User: The site on the RsbT co-antagonist protein RsbRD N-terminal domain-containing protein from Desulfobacterales poses a chemical problem: its helices mix greasy and aromatic side chains with charged ones. How does a 75-residue minibinder cover such a surface?

Target: MDSYEAFIAFSQSEKIKSALIWISHSLEQLSSFSAGEKQGAEKIIRTLLGMIAHETHLSRRLARGETWKEVAKHIDQAMVMIYSGVPQEATFHLTRALTQVTSISHESMSVLKEKGFFENEE

Starting binder: SKKKLAKIAIESYETSFKKMRKRLLEAFEEVEEDGDKKSVSAADPIFAQFLKPQTKYAKRFRRMFGSILKKEDES

In silico complex, binder last:
């Protein structure tokens, strides 16, 4: 992984990771809402997840190999669950996507550290 | 160069969050137009939750590249 690839992977993975965490928290909150309340909350969740699905597919096009393929698959499955009216089932797919995107973030950060792009940090 | 790549990464990251915030605001406005009062009330804290951590993550991301940006000014 060269410096350019590592920058792209790190930037994209940190953005997608942040959004997946927010979406997962929001989906947990849905269980406390009545059916009448869920529709508005679900629209906000769908909007963010849709933007993240787009960013993940962009990452697939920019990256070499299969790095982002499984992340995109899991995010697309989470979208299917939400649009099918079973948003609680989306959490399973988002957890798998989060695990994989976190791995990409750590790997790309390690490459950037090795190449001298960071000062010593936590 | 490292400095150029770091600037591009930070600008891309910050621009993406600004676009995300704008689209989420538009989605919340659509909920206000289409939804009933209960739906709007439930959407409001969800919308607010998405806005809250953006500043924290942007600061962390920028701090990670901080030494490179400082050396740009001195080197």
């Amino acid at each position: 992984m060269d410096s350019y690839e590592a920058f792209i992977a790190f930037s994209q993975s940190e953005k997608i990771k942040s959004a997946l965490i927010w979406i997962s928290h929001s989906l947990e909150q849905l269980s406390s809402f009545s059916a009448g309340e869920k529709q508005g909350a679900e629209k906000i969740i769908r909007t963010l997840l849709g933007m993240i699905a787009h960013e993940t597919h962009l990452s697939r096009r920019l990256a070499r190999g299969e790095t982002w393929k499984e992340v995109a698959k899991h995010i697309d499955q989470a979208m299917v669950m939400i649009y099918s009216g079973v948003p609680q089932e989306a959490t399973f797919h988002l957890t798998r996507a989060l695990t994989q995107v976190t791995s990409i973030s750590h790997e790309s950060m390690s490459v950037l550290k090795e190449k001298g792009f960071f000062e010593n940090e936590e | 160069s490292k400095k150029k790549l770091a600037k591009i990464a930070i600008e891309s990251y910050e621009t993406s969050f600004k676009k995300m915030r704008k689209r989420l605001l538009e989605a919340f406005e659509e909920v206000e137009e289409d939804g009933d009062k209960k739906s709007v009330s439930a959407a409001d804290p969800i919308f607010a939750q998405f806005l809250k951590p953006q500043t924290k993550y942007a600061k962390r991301f920028r701090r990670m590249f901080g030494s490179i940006l400082k050396k740009e000014d001195e080197s």

Advisor: We can follow edits to the binder step by step, comparing each variant with the baseline, the best design so far. All structures and binding changes here are computed predictions, unconfirmed by measurement.

User: Could K2L with F47Y cost the binder some of its grip?

Advisor: No, the predicted grip stays about as before, and the baseline is unchanged. In binder helix 1, L2 still touches target F117 but loses lysine's hydrogen bond to the target K115 backbone. In helix 2, either ring at position 47 only grazes target I44.

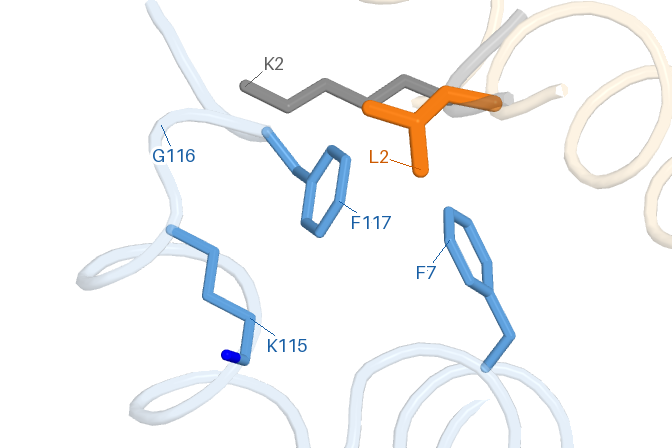
K2L is shown near target K115 and F117, with the old side chain gray, the new one orange and target residues blue. Here and below, any dashes link polar atoms that lie close in one sampled model; some don't hold up in repeat predictions, and the text doesn't count them.

User: Say what Y13E with A43P does to the interaction.

Advisor: It loosens the predicted interaction greatly. Binder Y13 in helix 1 lies against target E14 and K15, and binder A43 in helix 2 against target G40. The variant cannot be placed reliably. Glutamate might repel target E14, and proline might disrupt the helix, but the effects are inseparable here.

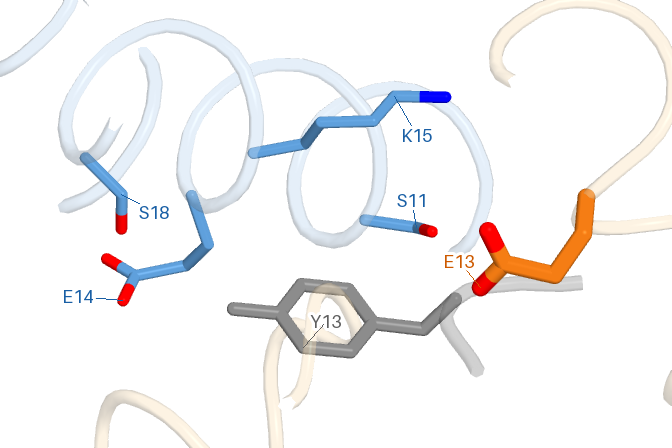
Y13E is laid onto the earlier pose, near target S11, E14, K15 and S18.

User: Does A6R with F65V strengthen or weaken the complex?

Advisor: It weakens the modelled complex, leaving no dependable pose. Binder A6 in helix 1 just brushes target F7, while binder F65 in helix 2 nestles among target F7, F10, L112 and F118. Valine may be too short for that patch, or arginine may fit poorly beside it.

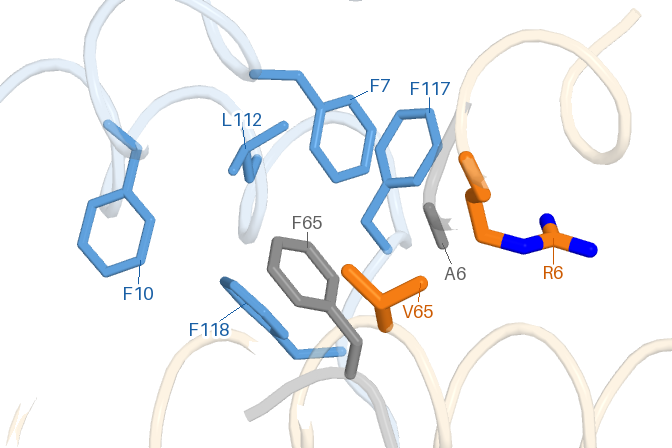
F65V and A6R appear with target F7, F10, L112, F117 and F118.

User: Is the variant with I46Y and M64S a stronger binder?

Advisor: No, it is predicted to be far weaker, and its placement is uncertain. In binder helix 2, I46 meets target S26, Q29, A41 and I44, while binder M64 covers target F10 and F118. Tyrosine could crowd the first site, and serine could leave the second bare.

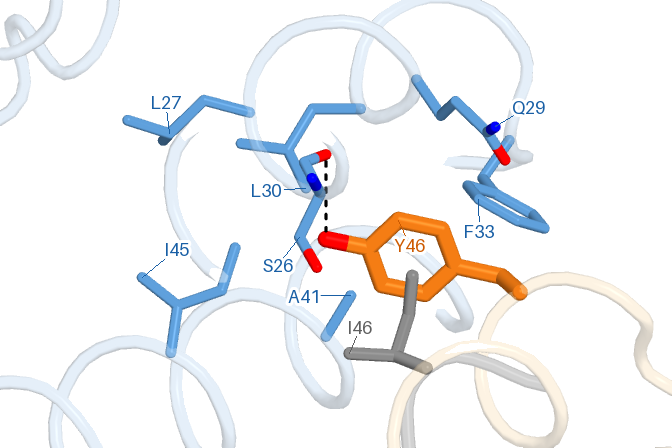
I46Y is shown with target S26, Q29, L30, F33 and A41.

User: Could A43L cost the binder some grip?

Advisor: No, the predicted grip tightens, and this becomes the baseline. Alanine reaches only target G40, whereas leucine reaches target S26, Q29, A41 and I44, probably filling space between two target helices. Other contacts shift too: binder K38 gains a salt bridge to target E37, while binder S39 loses its hydrogen bond to the target G40 backbone.

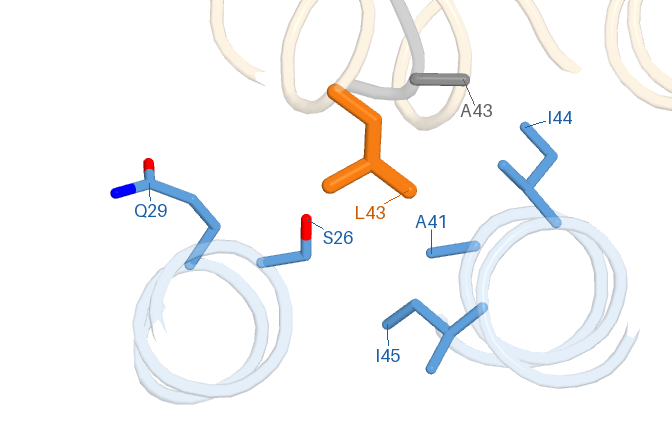
A43L appears with target S26, Q29, A41 and I44, the old binder laid onto the new pose.

User: What does F47V do to the interaction?

Advisor: It loosens the computed interaction, so F47 stays. In this baseline the binder's ring skims target W22, and valine makes no lasting target contact. So slight a contact hardly explains the loss; the ring may support neighbouring binder side chains.

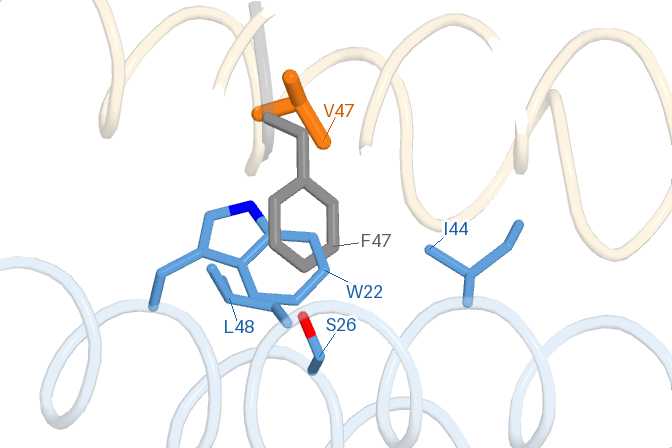
F47V is shown near target W22, S26, I44 and L48.

User: Does F28I with F50R strengthen or weaken the complex?

Advisor: It weakens the predicted complex greatly, with no trustworthy pose. Binder F28 in helix 1 rests on target I44, and binder F50 in helix 2 on target A19, W22 and L48. Burying arginine's charge in that nonpolar patch is probably costly, though the smaller side chain at 28 may also matter.

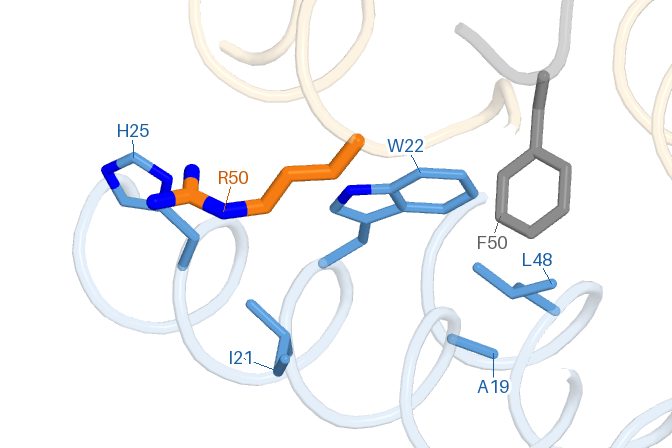
F50R is laid onto the earlier pose, near target A19, W22 and L48.

User: Is the F47T variant a stronger binder?

Advisor: No, it is expected to be far weaker. Threonine grazes target W22 just as phenylalanine does, so contacts do not explain this. With tyrosine tolerated in an earlier pair and valine unfavorable, binder position 47 seems to need aromatic bulk. Valine and threonine also branch near the backbone, which suits helices poorly.

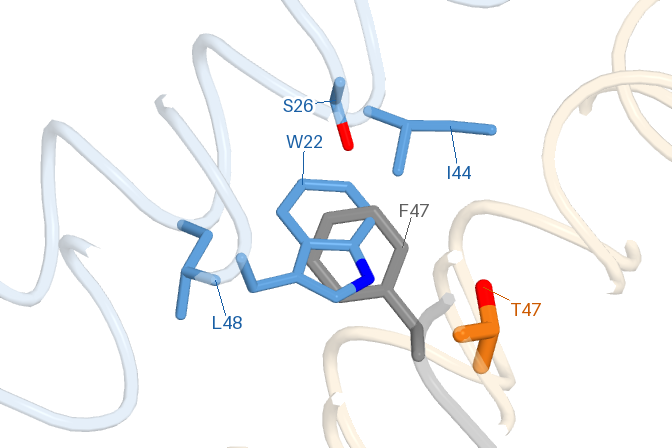
F47T is shown near target W22, S26, I44 and L48.

User: Could L5T with S39Y cost the binder some grip?

Advisor: Yes, the predicted grip loosens sharply, and no clear pose emerges. Binder L5 in helix 1 touches target F7. Binder S39 in helix 2 sits against target G40 and A41, hydrogen bonding to the latter's backbone. Tyrosine may not fit so close, while threonine offers less nonpolar surface than leucine.

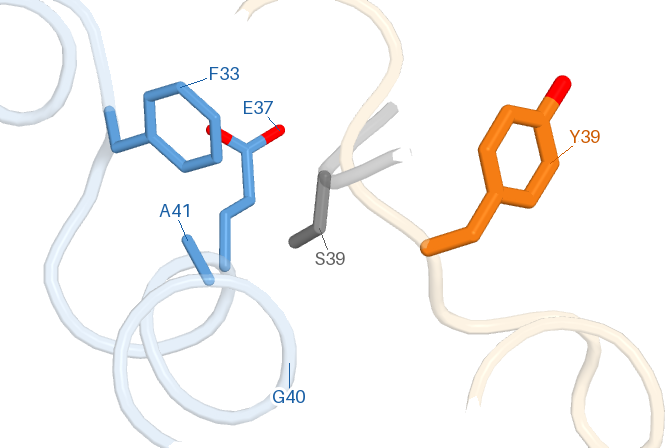
S39Y is laid onto the earlier pose, near target F33, E37, G40 and A41.

User: Say what R23Y with E30S does to the interaction.

Advisor: Nothing notable; the predicted interaction holds, and neither helix 1 edit is kept. Tyrosine touches target M51 as arginine does. Serine replaces glutamate's salt bridge to target K43 with a hydrogen bond, so both positions keep their partners.

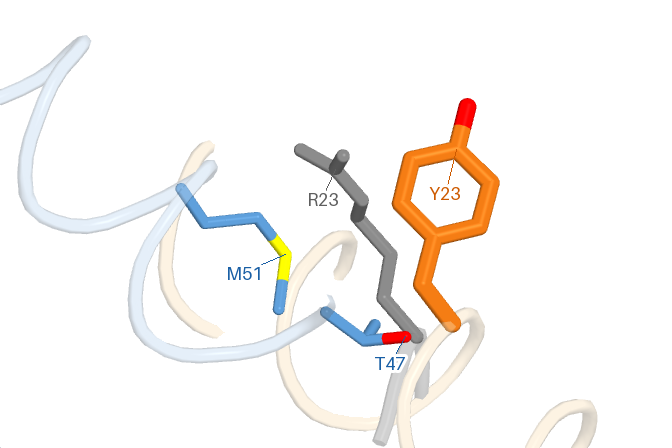
R23Y appears beside target T47 and M51.

User: Does F28V strengthen or weaken the complex?

Advisor: It weakens the modelled complex greatly. Binder F28 leans on target I44, and the valine variant has no reliable placement. This single edit suggests that the ring's reach matters, for that contact or for the binder's fold, which also fits the earlier pair containing F28I.

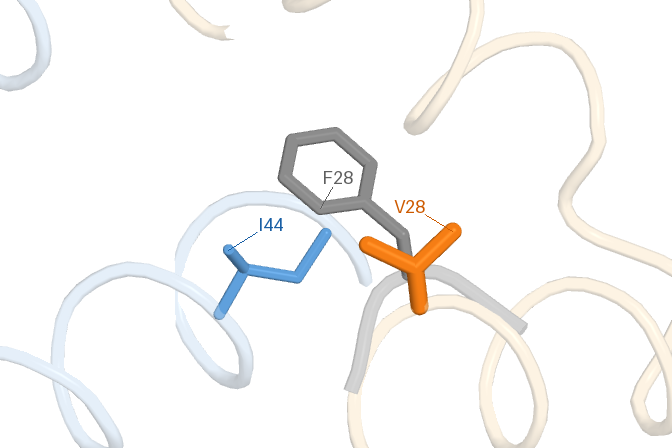
F28V appears beside target I44.

User: Is the variant with K19N and F65L a stronger binder?

Advisor: Yes, it is predicted to be stronger, and both edits enter the baseline. In binder helix 1, N19 brushes target M51, where lysine has no stable contact. Binder L65 keeps target F7 and exchanges target F10, L112 and F118 for Y4. Binder K2 also gains salt bridges to target D2 and E5. This end may seat better, though neither edit alone can be credited.

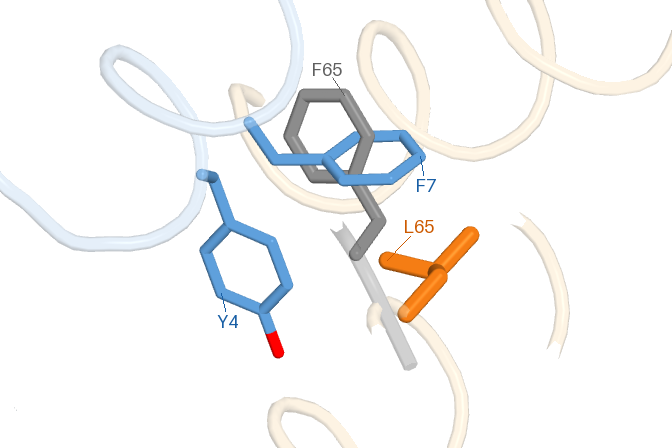
F65L appears with target Y4 and F7, the old binder laid onto the new pose.

User: Could G35S with F61D cost the binder some grip?

Advisor: No, the computed grip tightens, and both helix 2 edits join the baseline. Binder S35 touches target E37, a contact glycine lacks. Binder F61 lies against target F7, F10, S11 and E14; aspartate keeps F7 and S11, hydrogen bonds to S11 and forms a salt bridge with target K15. Matching those polar groups plausibly repays the lost ring, though serine may contribute.

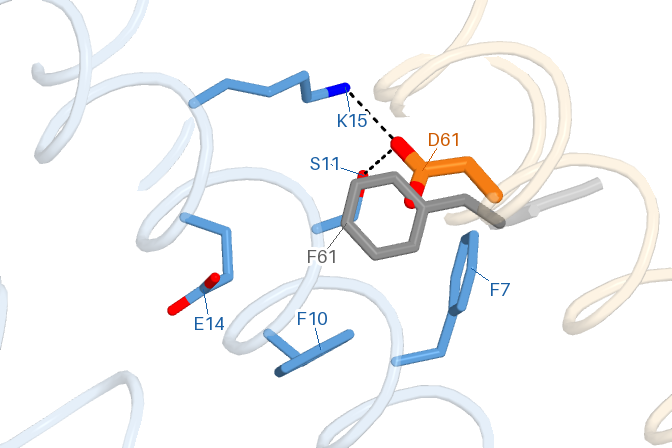
F61D is shown with target F7, F10, S11, E14 and K15.

User: What does Q54K with L69F do to the interaction?

Advisor: It loosens the predicted interaction greatly. In binder helix 2, position 54 loses its faint contact with target S18, while 69 still meets target Y4. Elsewhere, binder Y13, F28 and S35 lose contact with target E55, I44 and E37, respectively. The local changes explain little, so a wider shift may be responsible.

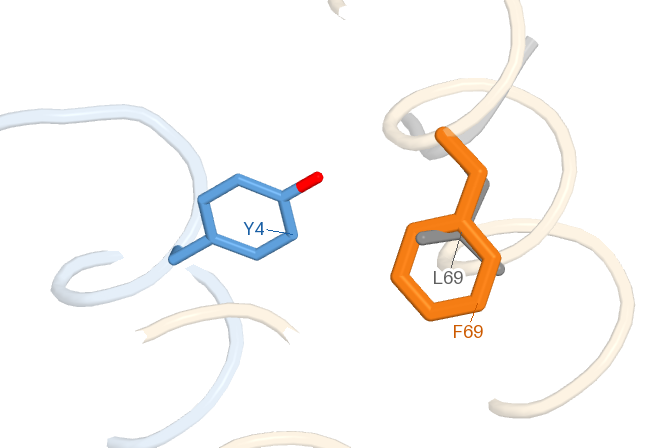
L69F appears beside target Y4.

User: Does S39A with M64T strengthen or weaken the complex?

Advisor: It weakens the predicted complex greatly. Alanine keeps target F33 but loses target K38 and serine's hydrogen bond to the target E37 backbone. Binder M64 now spans target F7, F10, L112, F117 and F118, of which threonine reaches only F7 and F117. Either loss could matter.

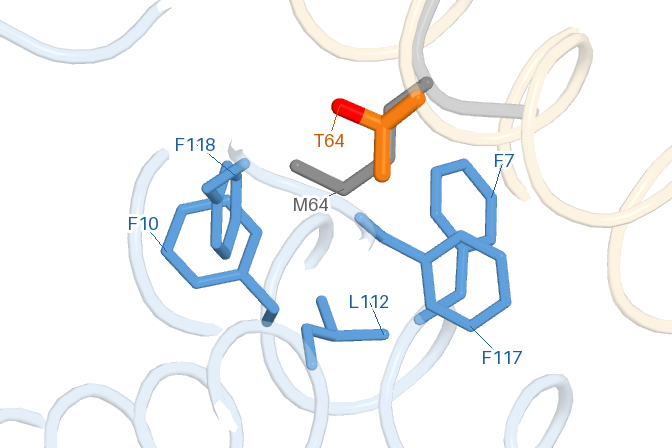
M64T is shown with target F7, F10, L112, F117 and F118.

User: Is the variant with K38E and I68A a stronger binder?

Advisor: No, it is modelled as far weaker, with its position unresolved. In helix 2, binder K38 rests on target F33, and binder I68 on target S3, Y4, F7 and F117. Alanine probably uncovers those rings, and glutamate might be repelled by nearby target E37.

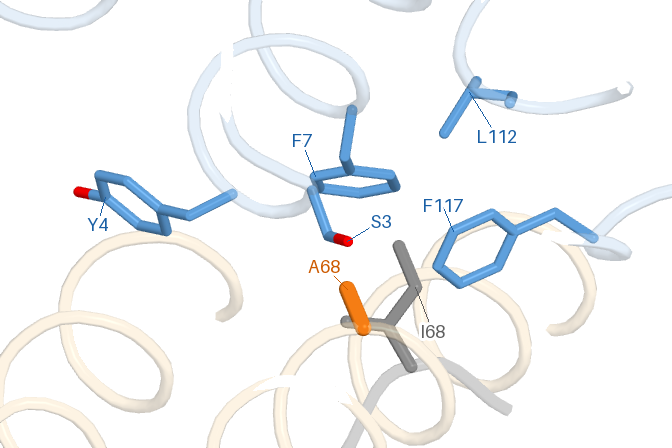
I68A appears with target S3, Y4, F7, L112 and F117.

User: Could S16T cost the binder some grip?

Advisor: Yes, the predicted grip loosens, so serine stays in helix 1. Both side chains hydrogen bond to target E55, but threonine loses target M51, and binder S35 parts from target E37. The added methyl may nudge the helix, although other contacts form and the cause is unclear.

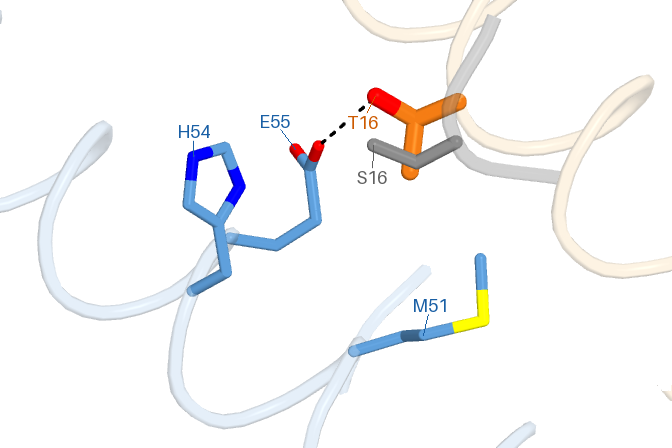
S16T is shown with target M51, H54 and E55.

User: Which design comes out best overall?

Advisor: The baseline carrying K19N, G35S, A43L, F61D and F65L. It is predicted to bind far better than the starting design, with a confidently modelled interface.

Final binder: SKKKLAKIAIESYETSFKNMRKRLLEAFEEVEEDSDKKSVSALDPIFAQFLKPQTKYAKRDRRMLGSILKKEDES

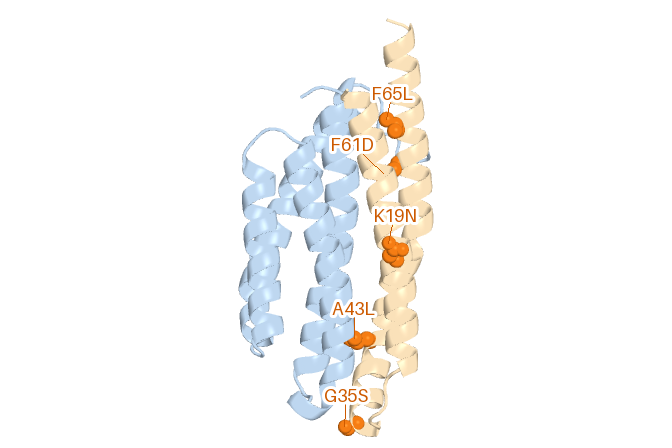
The whole final complex shows the target in pale blue and the binder in pale orange, with side chains that differ from the start as orange spheres.

User: What does this target want from a binder?

Advisor: The predictions favor nonpolar cover for two patches. Around target W22, I44 and L48, that means leucine at binder position 43 and aromatic rings at 28, 47 and probably 50. Around target Y4, F7 and F117, it means long or bulky nonpolar side chains, as in binder M64, L65 and I68, although that evidence comes from paired edits.

They also favor small polar partners: binder S16 for target E55, binder D61 for target S11 and K15, and binder S35 and S39 near target E37. Of these, only position 16 is tested alone.

They disfavor valine at binder position 28, valine or threonine at 47, and threonine at 16. With less certainty about each edit, they also argue against proline at 43, charge at 50, replacing serine at 39, and shortening the side chains at 64 or 68.